# Substitutions in a minibinder against an anti-sigma factor antagonist

The target was an anti-sigma factor antagonist from Actinomadura.

Target sequence: MALIVESRFHPDHMDLAIVTLNGELDVATAPQLRERLAAVLGEGADHLVLDFARLSFIDSSGLSVLTAAHRLVHGTGDGHPGSQPNRTLVLAAVIPRIRETLRTTGLTRVLPIYSTADLAITVHQASHTRP

Starting binder sequence: SEERRIAKKLIEIYKKRQEEYKDGLIPLPKEFEGYNREIAEKLLIHLIMILLAFLIDDEEERERLYRGAVAGFIKARKELIESKQ

Folding the sequences together gives this model.
């Protein structure tokens, strides 16, 4: 099954990228997402919203991309070189079957999930925009 | 089944260890020192998904997840061994 990955930077927050997935994330399509995430991070994204509204399937190859992306964004934590302070990675609009897979594998502990991409953006704006 | 029961237990142990793990998202055993950490994490997530497949009742979904995870595990293991140099 194919995967379509599209990305855009938010017009008012140039370090915030929204990455939209449509289709299935598996061994055949996982490299496509990995490459897109690396690209948007290299283009200056510090905050990523992965919009799962049109994602219907994920397997362990897909989960591996999410763990790798989490590592790129946050580093390994407690003092590893290369982590970027104040970078974030969140998920949005995860369907129940995929949310349960994320919960069972434990990824929901470190990947916040919002009901919609718009809500994730709104929460980011409230946290990082000061008059 | 017995496999389902064992898989449930192992997944529970994994999740508990993940809650206590400070060095990242995937709890890596000490024996992985010297290996590429990112590849080792990939190996373990494939293994966890093999265990999760035993908990899936729908035969088509189970087989799809299982086959993908086994293939990913085999590939990751080869990459891990090659990366130890």

All structures were computed rather than measured, so every effect on binding should be read as a prediction.

## The helices and their salt bridges

The first mutant carried Glu41→Lys + Met49→Ile, both in the binder's second helix. Glu41 had formed a salt bridge with target Arg71, while Met49 had rested against target Asp59, Ser60, Leu63 and Thr101. This binder was predicted to underperform the starting design by a wide margin, leaving the start as the best design so far. No reliable complex emerged. Lysine may have repelled Arg71, and branched isoleucine may have fitted poorly where flexible methionine had reached, but the effects could not be separated.

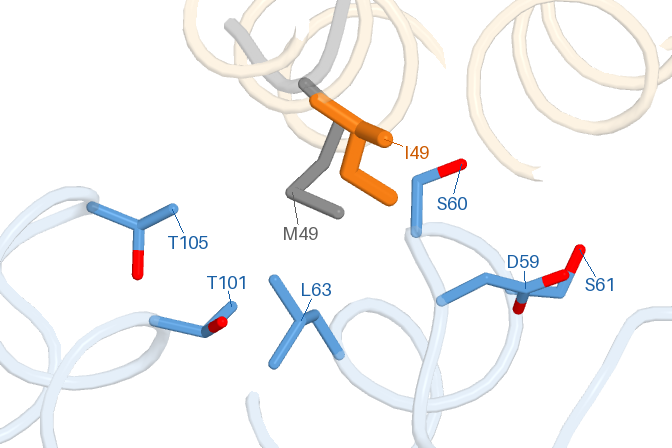
Met49→Ile overlaid on the earlier pose near target Asp59, Ser60, Leu63 and Thr101, with the old side chain gray, the new one orange and target residues blue. Here and below, any dashes link polar atoms that lie close in one sampled model; a bond that most other predictions lack is treated as absent in the text.

In Glu19→Asp + Arg64→Ser, the first-helix glutamate had only grazed target Arg109, whereas the third-helix arginine had formed salt bridges with target Glu24 and Asp26 and leaned on Phe57. With both substitutions in place, predicted binding fell sharply, and they were discarded. The mutant could not be placed with confidence, plausibly because serine lacks arginine's charge and reach.

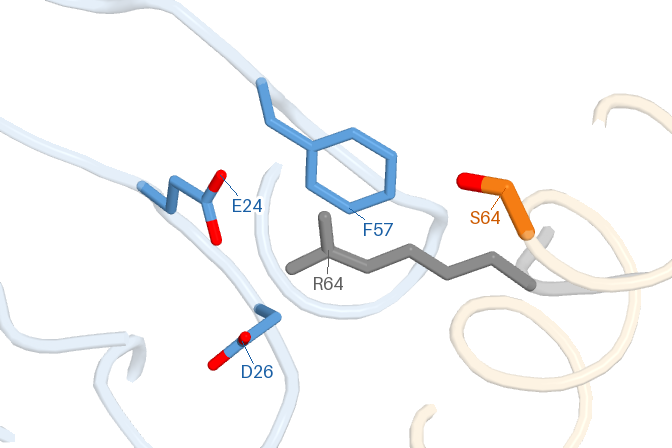
Arg64→Ser overlaid on the earlier pose beside target Glu24, Asp26 and Phe57.

Glu19→Asp + Ile48→Val shortened the same glutamate and a second-helix isoleucine that lay against target Thr105. In the model, this mutant looked neither better nor worse than the best design so far, and it was not kept. Val48 still met Thr105, while Asp19 had no steady partner. Binder Lys15, Gln18 and Ile26 gained contacts with target Glu100, Thr104 and Leu107, respectively, and binder Lys42 left target Ser64. The tolerance of Asp19 here pointed to Ser64 of the binder as the likelier liability in the preceding mutant.

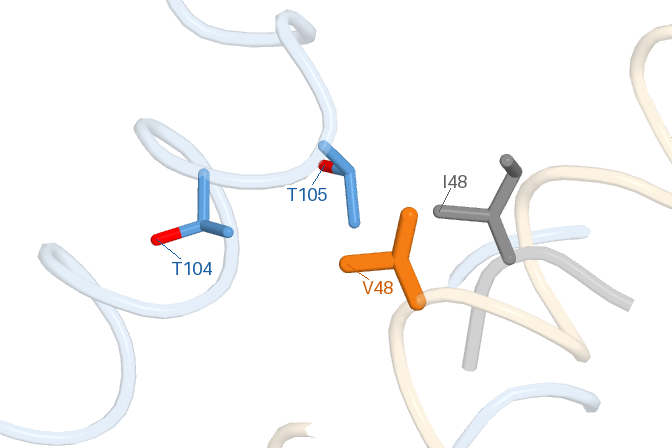
Ile48→Val beside target Thr104 and Thr105.

Glu61→Gln neutralized a third-helix residue that had lain against target Arg97 in a salt bridge. Adding it was expected to make little difference to binding, and it was not adopted. Gln61 still touched Arg97, and binder Ile45 gained contact with target Ser60. The charge pair probably contributed little, as is common for salt bridges exposed to water.

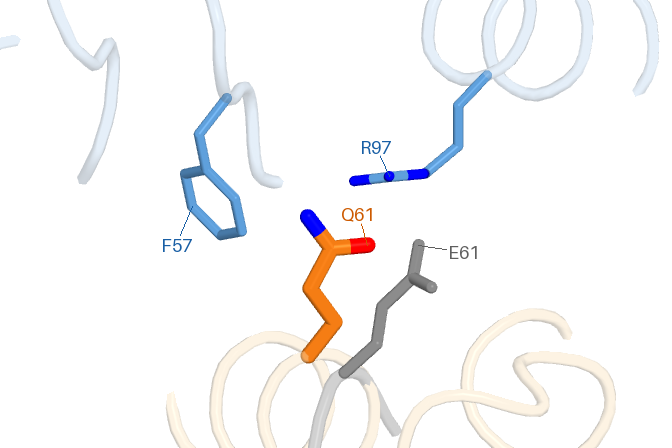
Glu61→Gln beside target Phe57 and Arg97.

Leu52→Gln + Arg64→Ala replaced a second-helix leucine touching target Thr104 and the arginine that engaged target Glu24, Asp26 and Phe57. Against the target, this mutant was predicted to perform far worse than the best design so far. It had no dependable pose. Lost hydrophobic contact, lost salt bridges or both could have been responsible.

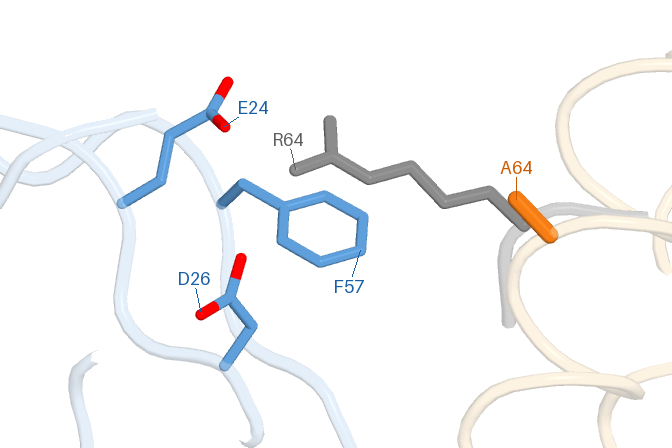
Arg64→Ala overlaid on the earlier pose beside target Glu24, Asp26 and Phe57.

## The first helix and adjoining loop

Ile26→Lys, again made in the starting design, altered a loop residue with no steady target contact. The resulting binder was predicted to underperform the best design so far. Lys26 found no lasting partner either, while binder Met49 gained contact with target Thr105 and binder Lys42 lost target Ser64. These shifts did not explain the decline.

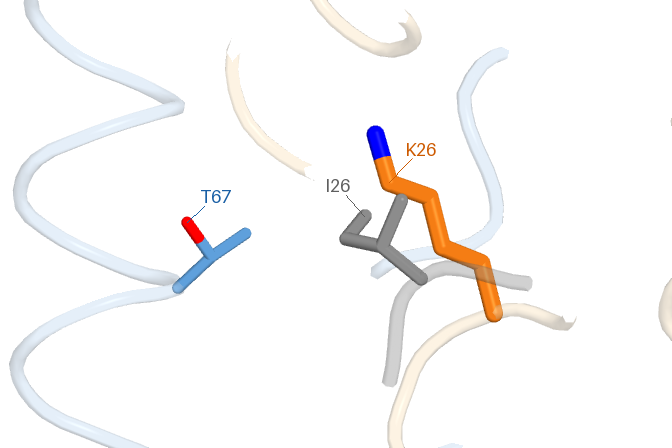
Ile26→Lys near target Thr67.

Glu19→Ala truncated the first-helix residue that brushed target Arg109. With alanine in place, computed binding fell steeply, and the binder's position became uncertain. So marginal a contact hardly accounted for this, although the earlier tolerance of aspartate suggested that negative charge mattered here.

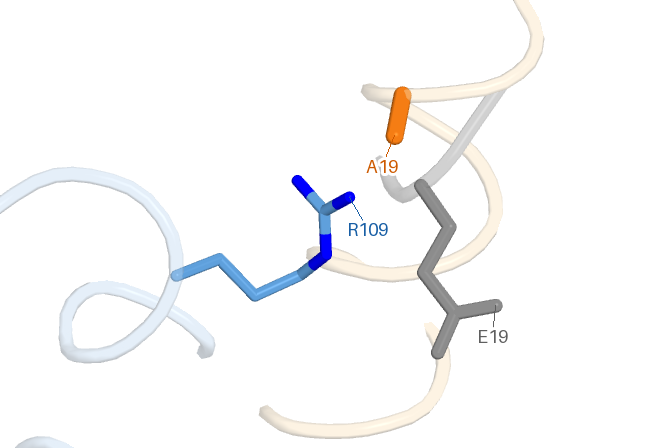
Glu19→Ala overlaid on the earlier pose near target Arg109.

Tyr14→Leu removed a first-helix ring that had rested on target Thr105 and hydrogen-bonded to its backbone. The modelled mutant looked like a worse binder than the best design so far. Leu14 made no steady contact, though binder Ile45 picked up target Ser60. Being shorter and lacking a hydroxyl, leucine presumably could replace neither function of tyrosine.

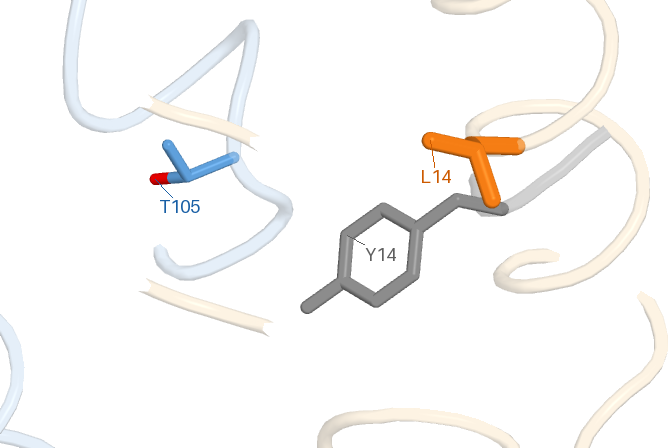
Tyr14→Leu beside target Thr105.

Lys15→Phe changed the neighbouring binder residue, which had touched target Thr104 and sat near the like charge of target Arg103. Adding it was expected to make binding much weaker. Phe15 lay against Arg103 instead of Thr104. Any relief of repulsion was apparently outweighed, perhaps because lysine could also pair with target Glu100, as it had in an earlier mutant.

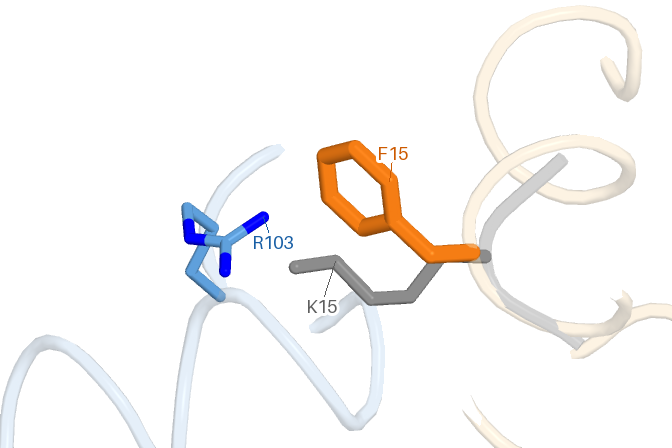
Lys15→Phe beside target Arg103, with the old binder overlaid on the new pose.

Ile11→Thr affected a first-helix residue in only glancing contact with target Thr104. Against the target, the mutant performed far worse in the prediction than the best design so far, and no convincing complex formed. The contacts offered little explanation, though a smaller, polar residue might have loosened the binder's own packing.

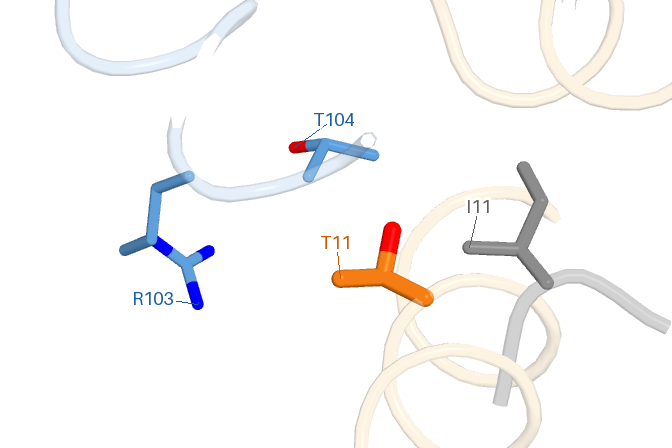
Ile11→Thr overlaid on the earlier pose near target Arg103 and Thr104.

## The target's charged patches and threonine pair

Arg64→Leu changed only the starting design's arginine facing target Glu24, Asp26 and Phe57. The binder with leucine was predicted to underperform the best design so far. Leu64 retained contact with Phe57 but lost the salt bridges. Together with the serine and alanine mutants, this suggested that the target's acidic patch favored a positive partner.

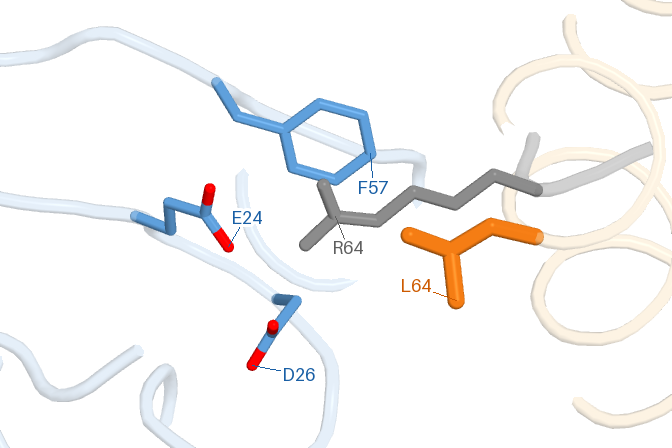
Arg64→Leu beside target Glu24, Asp26 and Phe57.

Glu41→Gln + Ile48→Tyr altered the second helix where it had formed a salt bridge with target Arg71 and touched target Thr105. With the pair in place, predicted binding fell. Gln41 had no stable partner, whereas Tyr48 met target Thr104 and Thr105 and hydrogen-bonded to the Thr104 backbone. Binder Tyr14 lost its hold on Thr105, and binder Lys42 left target Ser64. The new ring may have displaced Tyr14, although the missing salt bridge could also have been responsible.

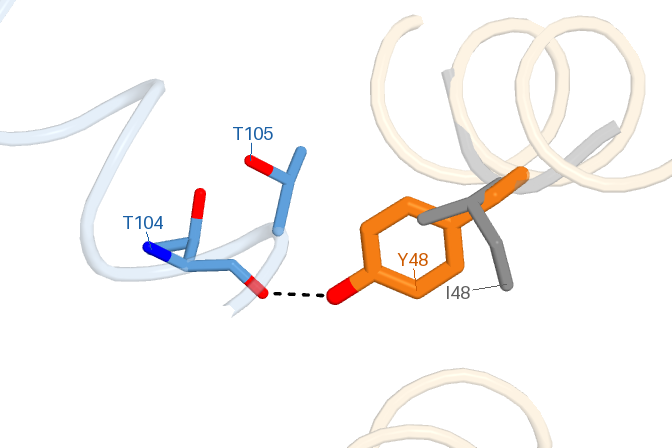
Ile48→Tyr beside target Thr104 and Thr105.

Lys15→Phe + Gln18→Arg replaced first-helix residues that had contacted target Thr104 and Gly106, respectively. In the model, this looked like a far worse binder than the best design so far, with no trustworthy pose. Phe15 had been damaging alone, and Arg18, a positive charge near target Arg103 and Arg109, evidently did not rescue it.

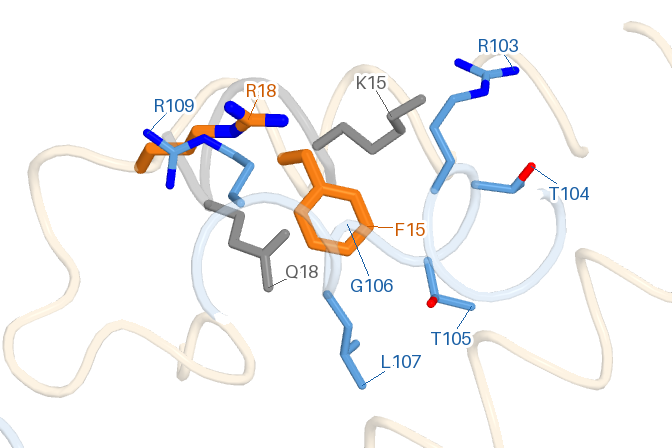
Lys15→Phe + Gln18→Arg overlaid on the earlier pose near target Arg103, Thr104, Gly106 and Arg109.

Asp23→Glu + Glu38→Lys changed a loop residue without a steady contact and a second-helix residue that skimmed target Ala68. Adding both was expected to weaken binding, so the starting design still stood. Glu23 remained unengaged, and Lys38 lay against target Arg71. Binder Gln18 and Leu25 gained hydrogen bonds to target Thr104 and Arg109, respectively, while binder Lys42 lost target Ser64. Repulsion between Lys38 and Arg71 may have outweighed the gains.

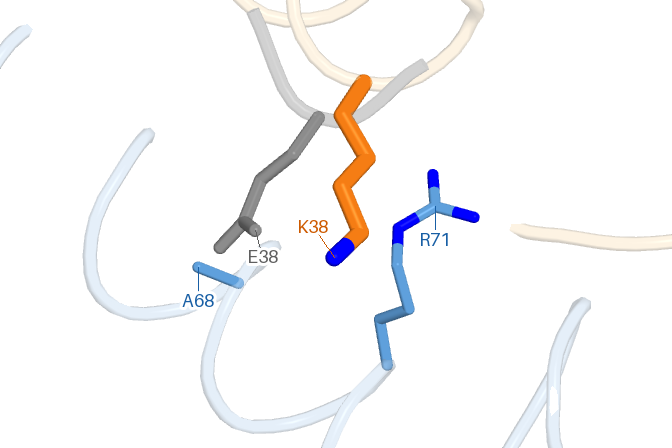
Glu38→Lys beside target Ala68 and Arg71.

## The central surface and its rim

Gly68→Ala added a methyl group to the third helix, where glycine had scarcely reached target Asp59 and Ser60. Against the target, the mutant was predicted to perform better than the best design so far, and it took over that role. Ala68 rested against Asp59. The methyl probably filled a small gap, and alanine's preference for helices may also have steadied the binder.

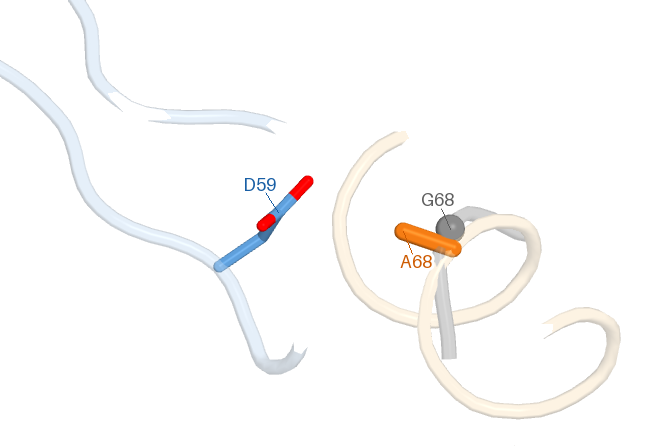
Gly68→Ala beside target Asp59.

Leu52→Gln was then made in the Ala68 design, where the leucine contacted target Thr101 and Thr104. This binder was predicted to underperform the best design so far severely, and leucine was retained. The mutant could not be positioned reliably. The threonines' methyl groups likely favored a nonpolar neighbour, whereas burying an amide costs hydrogen bonds to water.

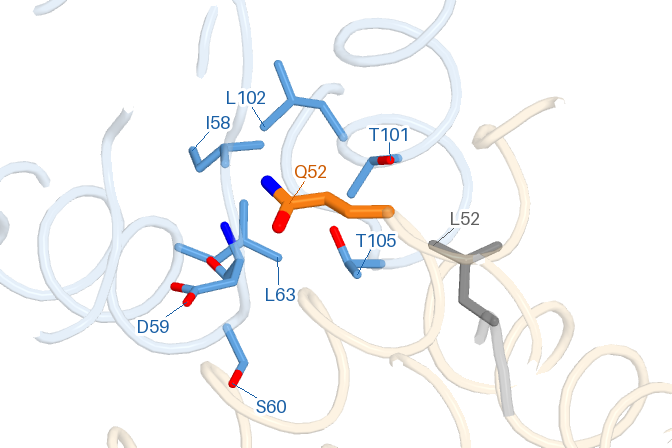
Leu52→Gln overlaid on the earlier pose near target Leu63, Thr101, Leu102 and Thr105.

Tyr21→Thr + Leu25→Lys altered the binder's loop. Tyr21 had made a backbone hydrogen bond to target Arg109, and Leu25 had lain against target Thr67, Leu107 and Val110. With both substitutions in place, predicted binding rose, and they were carried forward alongside Ala68. Thr21 kept the backbone bond, while Lys25 only grazed Arg109 and Val110. Binder Ile48 gained target Thr104, but binder Lys42, Met49 and Glu61 lost packing against target Ser64, Ser60 and Arg97, respectively. The contacts did not explain the improvement, and neither substitution could be credited alone.

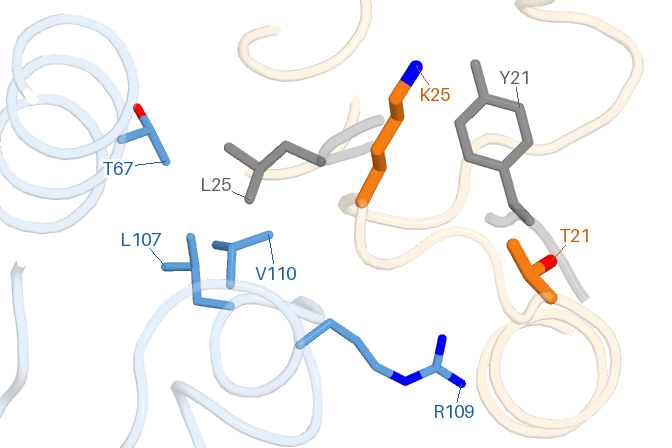
Tyr21→Thr + Leu25→Lys near target Thr67, Leu107, Arg109 and Val110.

Glu38→Leu + Ile48→Phe returned to the second helix, where Glu38 now lay against target Arg71 in a salt bridge and Ile48 touched target Thr104 and Thr105. The modelled mutant looked like a much worse binder than the best design so far and was discarded. Its pose was unresolved. The lost charge pair or crowding by the ring, as suspected for Tyr48, could have contributed.

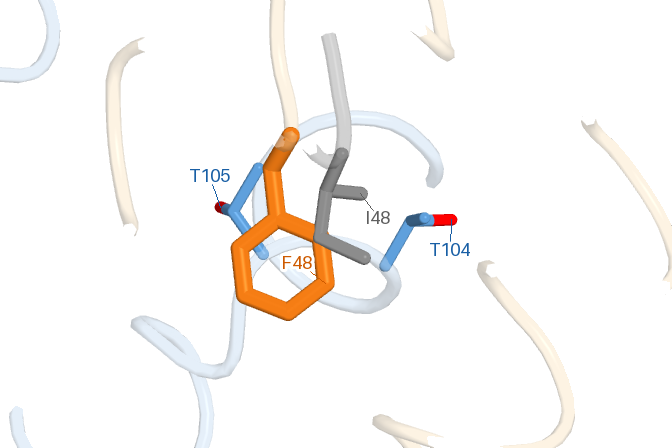
Ile48→Phe overlaid on the earlier pose beside target Thr104 and Thr105.

## The interface as a whole

The best design overall carried Tyr21→Thr + Leu25→Lys + Gly68→Ala. It was predicted to bind far better than the start, with a confidently modelled interface.

Final binder sequence: SEERRIAKKLIEIYKKRQEETKDGKIPLPKEFEGYNREIAEKLLIHLIMILLAFLIDDEEERERLYRAAVAGFIKARKELIESKQ

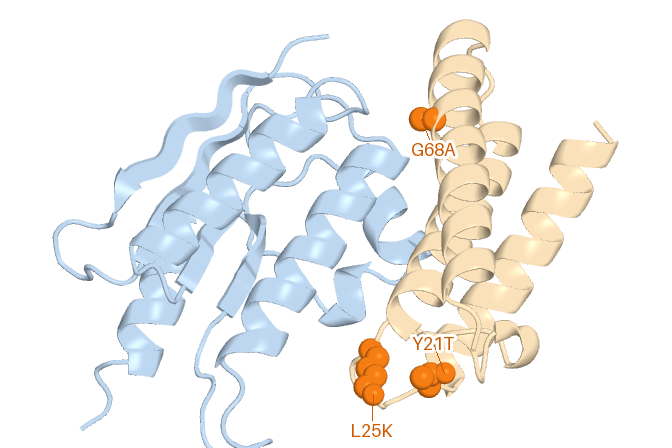
The whole final complex, with the target pale blue, the binder pale orange and the side chains from Tyr21→Thr + Leu25→Lys + Gly68→Ala as orange spheres.

The predictions favored a nonpolar centre, with binder Ile45, Ile48, Met49 and Leu52 covering target Leu63, Thr101, Thr104, Thr105 and Leu107. Nearby, they preferred tyrosine at binder position 14 against target Thr105, and alanine over glycine at 68 against target Asp59. Binder His46 hydrogen-bonded to target Ser60 and binder Leu65 covered target Phe57, although these, like Ile45, were never varied.

Complementary charges surrounded this centre. The clearest case was binder Arg64 with target Glu24 and Asp26. Binder Lys15 paired with target Glu100, and binder Glu38 and Glu41 with target Arg71, though these two binder glutamates were changed only in double mutants. The charge on binder Glu61 appeared dispensable, and in the loop Thr21 and Lys25 were favored as a pair.

The predictions argued against binder Thr11, Leu14, Phe15, Ala19, Lys26 and Gln52, against an uncharged residue at 64 and, less certainly, against aromatic rings at 48. They also favored keeping isoleucine at 11 and 26 and an acidic residue at 19, even though those positions made little or no contact with the target.